Engineer: The target is citrate lyase holo-[acyl-carrier protein] synthase from Enterococcus.

Target sequence: MCSKLFDGPIVTHEEILIAREARANRQRKLLEANPQHVLLSATMNIPGPVKTSEEIAQVFHIVVEAIEECVSEVTPLVHLYRKKKTGYEYFLLLPLRKELLKKRMIELEETCPYGRLVDLDVLFWEEGKMQQLSREMLGYNQRTCYVCNEVAKVCSREQKHSLQMIRTHIQQLVEKGRK

Starting nanobody sequence: QVQLQESGGGLVQAGGSLRLSCAASGRIDRFDDMGWYRQAPGKEREFVATIFGTGTAFYADSVKGRFTISRDNAKNTVYLQMNSLKPEDTAVYYCAAANSLDAYLFVGEPSSYQYWGQGTQVTVSS

In silico complex, binder last:
Amino acid sequence: MCSKLFDGPIVTHEEILIAREARANRQRKLLEANPQHVLLSATMNIPGPVKTSEEIAQVFHIVVEAIEECVSEVTPLVHLYRKKKTGYEYFLLLPLRKELLKKRMIELEETCPYGRLVDLDVLFWEEGKMQQLSREMLGYNQRTCYVCNEVAKVCSREQKHSLQMIRTHIQQLVEKGRK
Amino acid sequence: QVQLQESGGGLVQAGGSLRLSCAASGRIDRFDDMGWYRQAPGKEREFVATIFGTGTAFYADSVKGRFTISRDNAKNTVYLQMNSLKPEDTAVYYCAAANSLDAYLFVGEPSSYQYWGQGTQVTVSS
């Protein structure tokens, strides 16, 4: 029986690249206009041509709720929840220190049942350009692949796992998180 | 075309409570942001509280701990419970709603909101 997790619309590689460029431009403009705020940018790490579905939306919604609870002591200046077939995107512009926000996002990625499926990026404006705060800048280990224990960027770049294998692990992770 | 209608305003003594309601003519679960703004005479409209589509609430510093915003999607209604009211809370209170439509919502900016109620007067006597 096929999983409903991947039953959404198929998107092209070109559509994904256009969406990524548009996202970067929006992030840059927002930070340039508000250089004392810090931007939380949340996306899903879903491989393959199906980026959205009803079940993926439910997973992302749970992560978004966790993000909002995690920063609820301050009011965001800006809020965007974008629901497009190229993938879900969530943004908060926050009056928090970038290091504090990044530590909280790392903890959320590690403790939320679906944290392995999201990228929670912390962006800021410094020296006239948009920059991203990394785990390594705060002394944290790089993220591991959810198929093996290797570094996720290396595993993905080298295409060590089939799309079918990756999708099976995602399905298992989603089912485990429902428990 | 959503219409918003506030109710529950009135006169109350300092330290008292009021509960404002904002009834929508349509479904509210489609909005990314619904909230309350207020405007005292001679002043600009100011942010009071917001509740996101997820149910998470945020508040202006001046009302934190005293006011609680909530939403009931089944009743298409947003509430503002106002406790420990002060004379400084005297204002016309407006319900507002927005969705991003691929544009950022600036939470404290009234121009980000597409739909507004007519307002309800809250007066807090000393």
């Amino acid at each position: 029986m096929c999983s409903k997790l991947f039953d959404g619309p198929i998107v092209t590689h070109e559509e994904i690249l256009i969406a990524r460029e548009a996202r970067a431009n929006r992030q840059r403009k927002l930070l340039e206009a508000n250089p004392q705020h810090v931007l939380l940018s949340a996306t899903m790490n879903i491989p393959g041509p199906v980026k959205t579905s009803e079940e993926i939306a439910q997973v992302f919604h749970i992560v978004v709720e966790a993000i909002e609870e995690c920063v609820s002591e301050v009011t965001p200046l800006v809020h965007l929840y974008r629901k497009k077939k190229t993938g879900y995107e969530y943004f908060l512009l926050l009056p928090l220190r970038k290091e504090l926000l990044k530590k909280r996002m790392i903890e959320l990625e590690e403790t939320c049942p679906y944290g392995r499926l999201v990228d929670l990026d912390v962006l800021f404006w410094e020296e006239g350009k948009m920059q991203q705060l990394s785990r390594e800048m705060l002394g944290y280990n790089q993220r591991t692949c959810y198929v093996c224990n290797e570094v996720a960027k290396v595993c993905s770049r080298e295409q060590k796992h089939s799309l079918q294998m990756i999708r099976t692990h995602i399905q298992q992770l989603v089912e485990k998180g429902r428990k | 075309q959503v219409q918003l209608q506030e109710s529950g305003g009135g006169l109350v003594q300092a330290g008292g409570s009021l509960r404002l309601s904002c009834a929508a003519s349509g479904r509210i679960d489609r909005f990314d942001d619904m909230g309350w703004y207020r405007q005292a005479p001679g002043k600009e409209r100011e942010f009071v509280a917001t509740i996101f589509g997820t149910g998470t609430a945020f508040y202006a510093d001046s009302v934190k701990g005293r006011f609680t915003i909530s939403r009931d999607n089944a009743k298409n209604t947003v509430y503002l419970q106002m406790n420990s009211l002060k004379p400084e809370d005297t204002a016309v209170y407006y319900c507002a709603a927005a969705n991003s439509l691929d544009a950022y919502l600036f939470v404290g900016e009234p121009s980000s909101y597409q739909y507004w109620g007519q307002g309800t007067q809250v007066t807090v006597s000393s």

Analyst: All structures and outcomes here are computed from predictions of the binding interface, not measured.

Engineer: Numbering each chain sequentially, what does F52M/F58L/Y59T in the binder's CDR2 do?

Analyst: It is predicted to impair binding severely. In the parent, our best design so far, F52 rests against target E68, P76 and H79, F58 covers target S72, T75 and P76, and the Y59 backbone hydrogen-bonds to target T75. The variant has no reliable pose, so lost aromatic packing is only a possible cause.

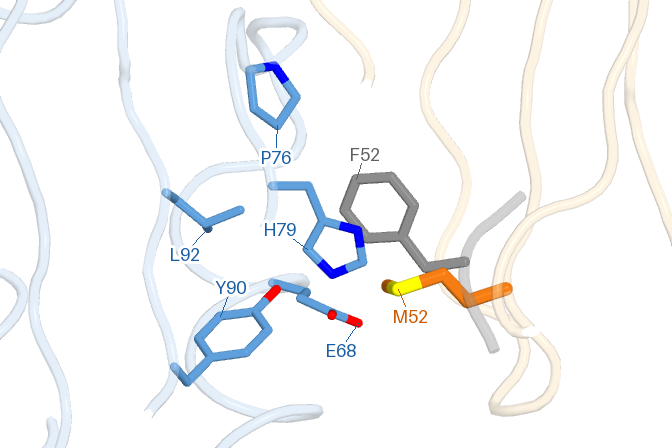
F52M laid onto the parent's pose near target E68, P76 and H79, with the old side chain gray, the new one orange and target residues blue. Dashes in these pictures mark polar contacts in a single prediction; the text goes by what most predictions agree on, which may be fewer bonds.

Engineer: What about F52L/T56Y/Y59N/F106H, which extends into CDR3?

Analyst: This is also predicted to impair binding greatly. Besides altering F52 and Y59, it replaces T56, which hydrogen-bonds to target E68, and F106, which lies against target V78. Histidine may suit that nonpolar spot less well, but the new contacts are uncertain.

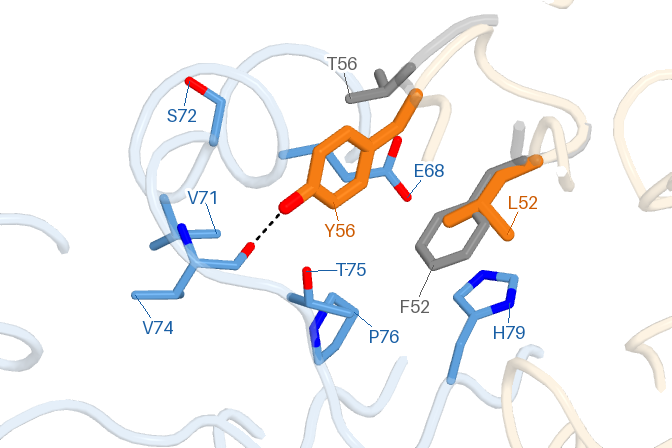
T56Y and F52L near target E68, S72, P76 and H79.

Engineer: And F52M/T54Y/T56Y/L105M?

Analyst: Predicted binding is sharply impaired, with no dependable placement. The parent's T54 and T56 both hydrogen-bond to target E68. Tyrosine keeps a hydroxyl but holds it much farther from the backbone, plausibly overshooting that carboxylate. The methionines could contribute too.

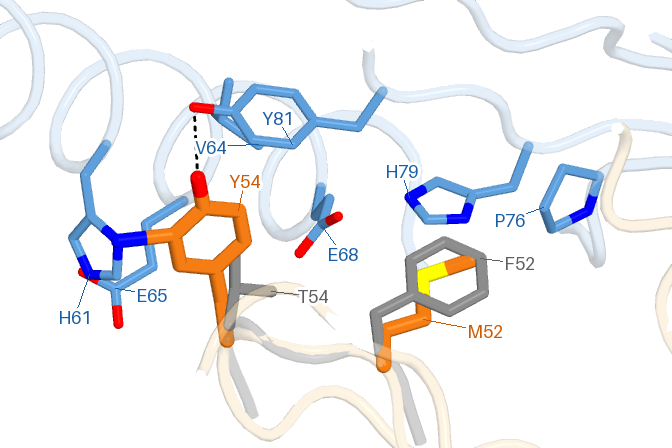
T54Y and F52M beside target E65, E68, P76 and H79.

Engineer: How does T54H/T56Y/Y59D/L105P fare?

Analyst: It is predicted to impair binding heavily. Both threonines go again, and in CDR3 the parent's L105 shares a backbone hydrogen bond with target H79. Proline lacks an amide hydrogen and could disrupt that strand pairing, though there is no trustworthy pose to confirm it.

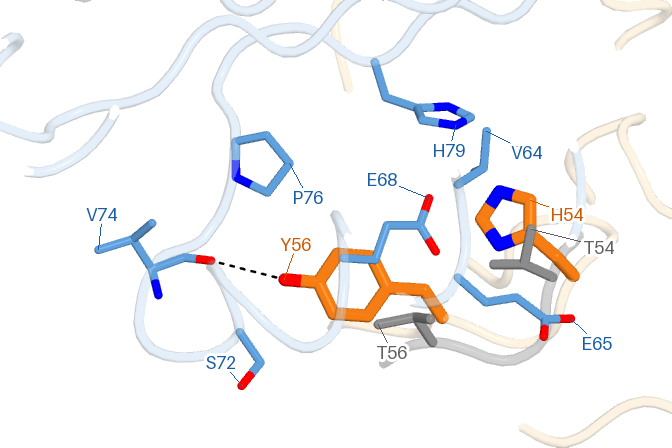
T54H and T56Y near target E65, E68 and S72.

Engineer: What happens with D29S/R30I in CDR1?

Analyst: It is predicted to improve binding and becomes the parent. Neither old residue touches the target steadily, nor does S29, but I30 settles against H61 on a target helix. Binder F31 gains packing with target Y81, while binder D33 hydrogen-bonds to target H79 and binder S100 leans on it. Binder T54 loses target H61, and binder Y104 loses its hydrogen bond to the target R26 backbone. Isoleucine may help seat the loop through nonpolar contact, although neither replacement is tested alone.

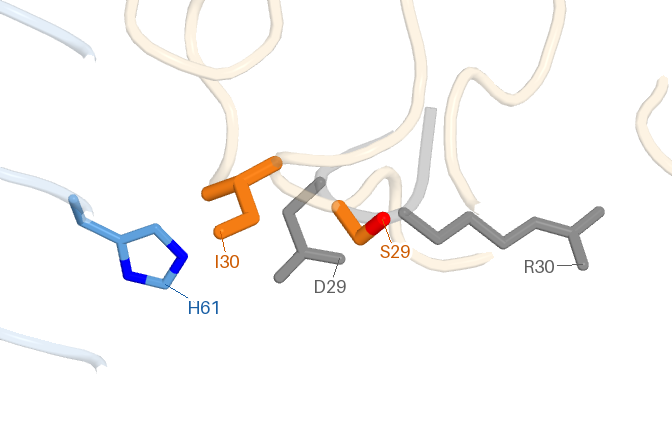
R30I and D29S with target H61, the old binder laid onto the new pose.

Engineer: From that parent, what does F106Y/Q114K in CDR3 do?

Analyst: It is predicted to impair binding strongly, leaving the pose unresolved. The parent's F106 contacts target V78, while its Q114 has no steady partner. The variant adds a hydroxyl and a positive charge, and the contacts don't reveal which matters.

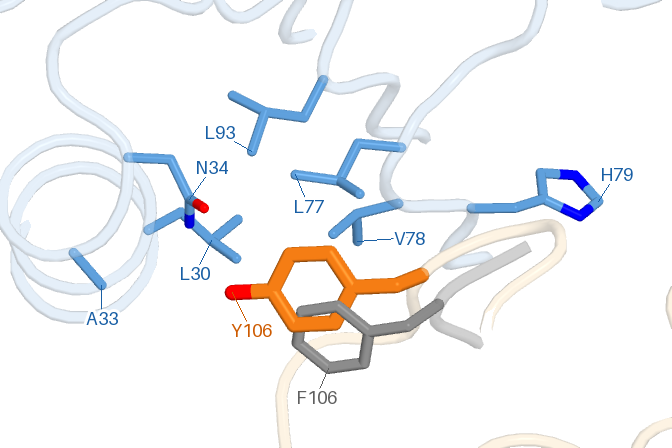
F106Y laid onto the parent's pose near target N34, L77 and V78.

Engineer: And T56P/F58L/Y104H?

Analyst: A large impairment of binding is predicted. Proline removes the T56 hydroxyl that bonds to target E68, leucine replaces the ring spanning target S72, V74, T75 and P76, and histidine shrinks the side chain lying on target R26, L30, V78 and L80. Without a credible pose, any could be responsible.

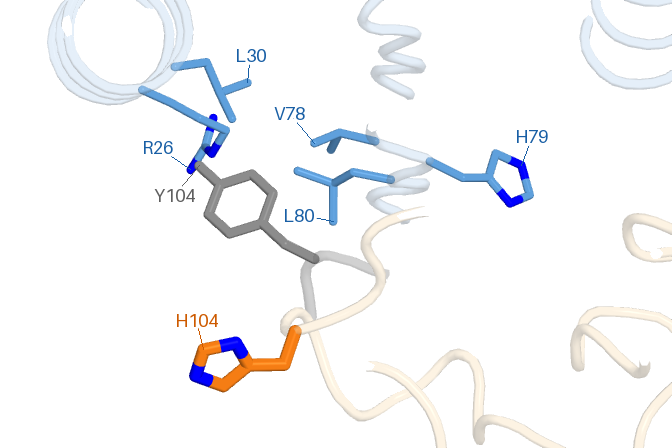
Y104H laid onto the parent's pose near target R26, L30, V78 and L80.

Engineer: What about S100R/L101T/Y104R, all in CDR3?

Analyst: It is predicted to impair binding severely, and the pose shifts. Binder S100 touches target H79 and pairs backbones with target Y81, whereas R100 only grazes them. T101 loses leucine's packing on target Y81, R82 and K83, and R104 has no steady contact. Backbone bonds from binder D102 to target Y81 and binder L105 to target H79 also disappear, as does binder V107's contact with target T75. Long, positive side chains probably fit poorly along this partly hydrophobic, partly basic strand.

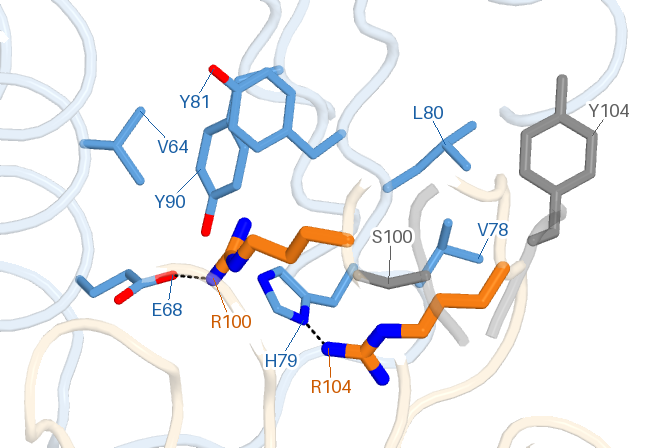
Y104R and S100R near target V78, H79, L80 and Y81.

Engineer: How does S100W/Y104T compare with the parent?

Analyst: Binding is predicted to be greatly impaired. Tryptophan may crowd the place where binder S100 approaches the target strand, and threonine may cover target L30 and L80 poorly. Both are inferences, since the variant cannot be placed reliably.

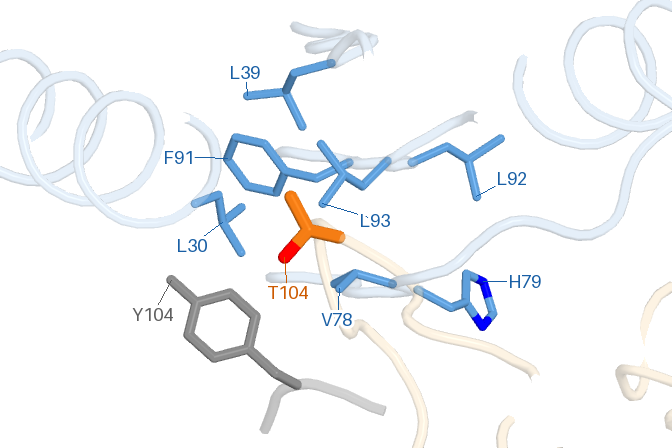
Y104T laid onto the parent's pose near target L30, V78 and H79.

Engineer: And M34I/A103T/Y104P, across CDR1 and CDR3?

Analyst: This is predicted to impair binding sharply, with no settled pose. In the parent, M34 has no steady target contact, A103 just brushes target H79 and L80, and Y104 covers the patch around target L30. The replacements might reshape CDR3, but their effects cannot be separated.

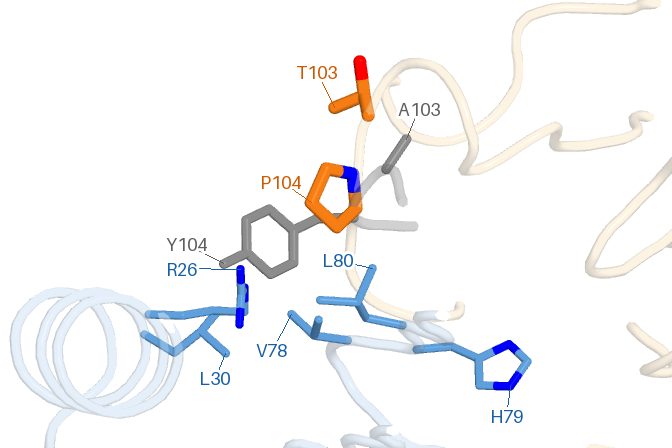
Y104P and A103T laid onto the parent's pose near target L30, H79 and L80.

Engineer: What does F31Y/A103V/Y104P do?

Analyst: It is predicted to improve binding, and all three replacements carry forward. Binder Y31 keeps target Y81 and also reaches target K83. V103 only skims target L80, while P104 sits against target L30 and L80, giving up R26 and V78. Proline's nonpolar ring plausibly suits those leucines. Position 104 therefore need not be aromatic, and proline alone cannot explain the previous result.

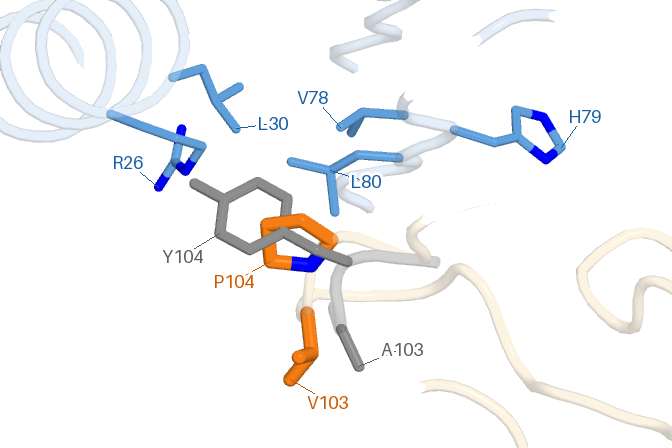
Y104P and A103V near target R26, L30, V78 and L80.

Engineer: What about D33E/F58Y/L105W?

Analyst: It is predicted to impair binding heavily. Glutamate lengthens the CDR1 side chain that hydrogen-bonds to target H79, tyrosine adds a hydroxyl by the target's S72 to P76 loop, and tryptophan adds bulk where binder L105 pairs with the target backbone. Crowding is plausible, but the new arrangement is uncertain.

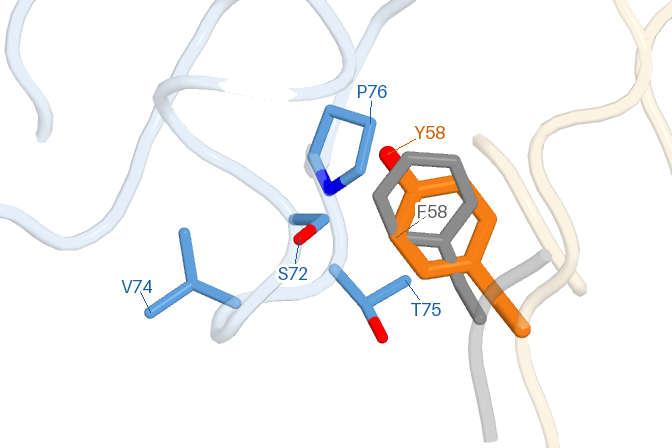
F58Y beside target S72, V74, T75 and P76.

Engineer: And D32Y/M34I/N99S/F106Y?

Analyst: This variant is predicted to improve binding and takes over as parent. Binder Y106 keeps the packing against target L77 and V78 and adds a hydrogen bond to target N34, as its new hydroxyl would allow. Binder Y32, I34 and S99, like their predecessors, make no steady contact, but could influence loop shape, so the bond cannot take sole credit. F106Y's earlier setback may reflect Q114K or the different parent.

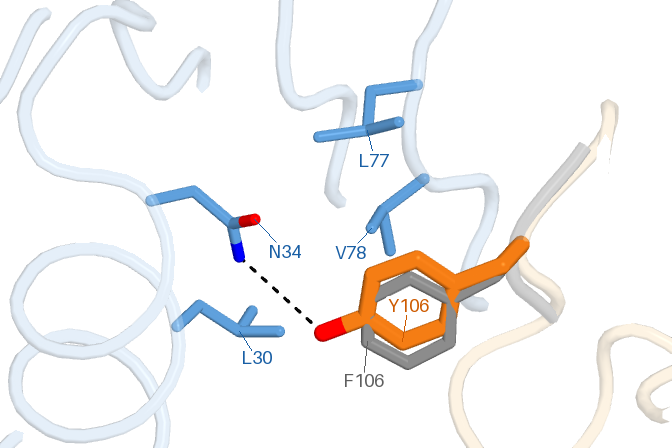
F106Y near target L30, N34, L77 and V78.

Engineer: How does F52Y/D102Q fare?

Analyst: It is predicted to impair binding greatly. Binder Y52 keeps target E68 and H79 but loses P76. Q102 retains the backbone bond to target Y81, trading a salt bridge with target R82 for packing and hydrogen bonds there, plus a bond to the K83 backbone. Binder Y31 gains a hydrogen bond to target H61, but binder F47 and Y59 lose their contacts with target T75, and Y106 its bond to target N34. The new bonds apparently cannot offset the lost charge pairing and loop contacts.

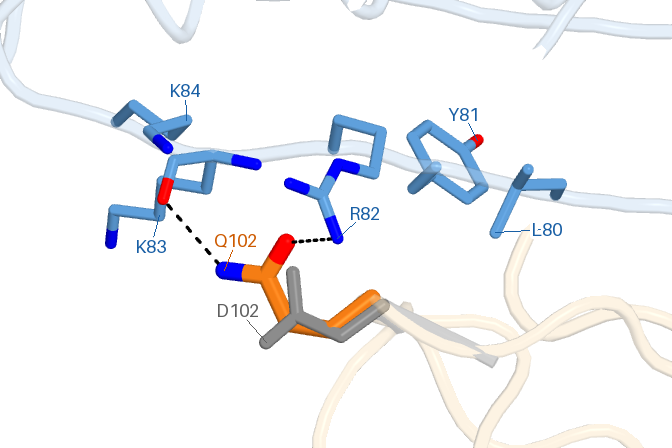
D102Q near target Y81, R82, K83 and K84.

Engineer: What happens with F58L/Y59N?

Analyst: It is predicted to impair binding, though less drastically. Of the target loop that phenylalanine covers, L58 holds only P76, and N59 scarcely reaches target T75, losing the backbone bond. Binder F47 again loses T75, and Y106 its bond to target N34. A broad, flat ring at 58 may steady this side of the interface, though the effect of Y59N is not separable.

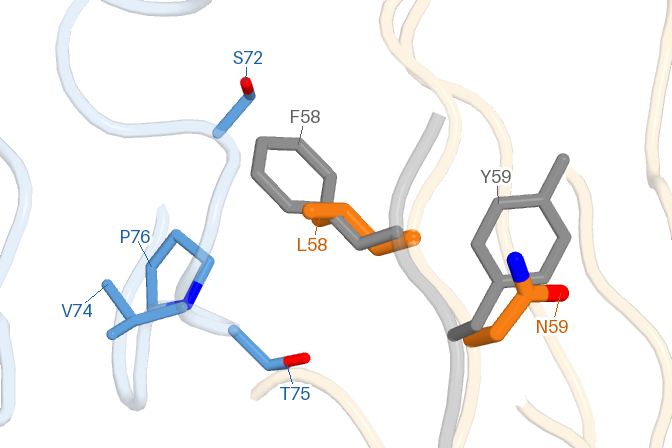
F58L and Y59N beside target S72, V74, T75 and P76.

Engineer: And F58K/S100D/Y106N?

Analyst: Predicted binding is severely impaired, and no convincing pose emerges. The binder gives up rings that cover the target loop and target L77 and V78, and gains a charge next to target H79 and Y81. Lost packing and the cost of burying charge could both contribute.

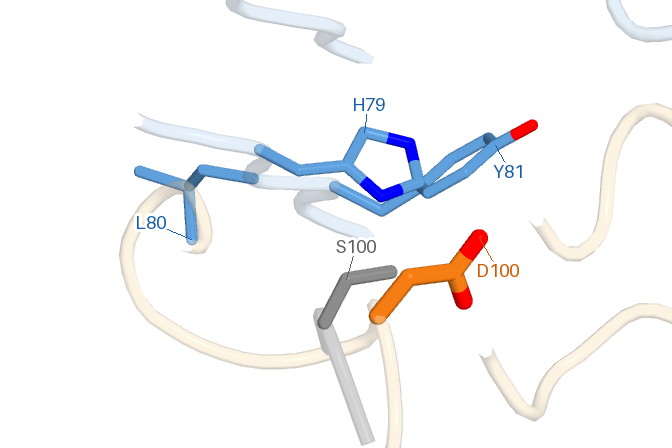
S100D laid onto the parent's pose near target H79, L80 and Y81.

Engineer: Which design is best overall?

Analyst: The one carrying D29S/R30I/F31Y/D32Y/M34I/N99S/A103V/Y104P/F106Y, which is predicted to improve binding greatly over the start.

Final sequence: QVQLQESGGGLVQAGGSLRLSCAASGRISIYYDIGWYRQAPGKEREFVATIFGTGTAFYADSVKGRFTISRDNAKNTVYLQMNSLKPEDTAVYYCAAASSLDVPLYVGEPSSYQYWGQGTQVTVSS

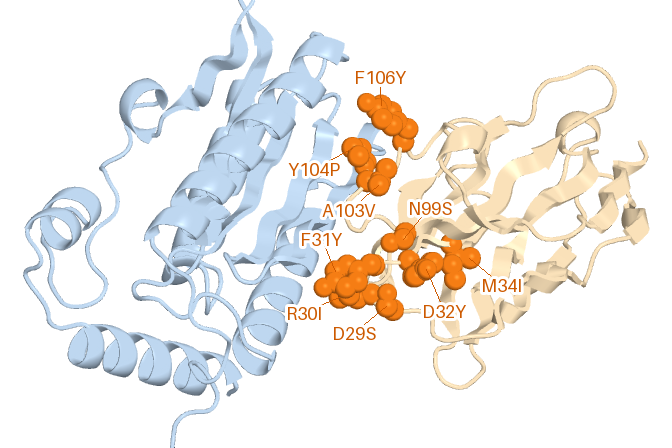
The whole final complex, with the target pale blue, the binder pale orange and side chains that differ from the start as orange spheres.

Engineer: What does this target want from a binder?

Analyst: The predictions favor a CDR3 whose backbone, at S100, D102, L105 and V107, pairs with the target strand at L77, H79 and Y81. Along that binder loop, they favor a small residue at 100, leucine at 101, an acid at 102 for target R82, nonpolar packing at 104 against target L30 and L80, and tyrosine at 106 reaching target N34.

In CDR2, they favor short hydroxyl side chains at 54 and 56 for target E68 and phenylalanines at 52 and 58 around target P76, with binder Y59 and framework F47 holding target T75. In CDR1, they favor nonpolar I30 against target H61, aromatic Y31 against target Y81 and K83, and D33 bonding to target H79.

They disfavor variants that replace those CDR2 rings or threonines, put bulk or charge at 100, or neutralize 102. Because the replacements always come in groups, each single-position preference remains an inference.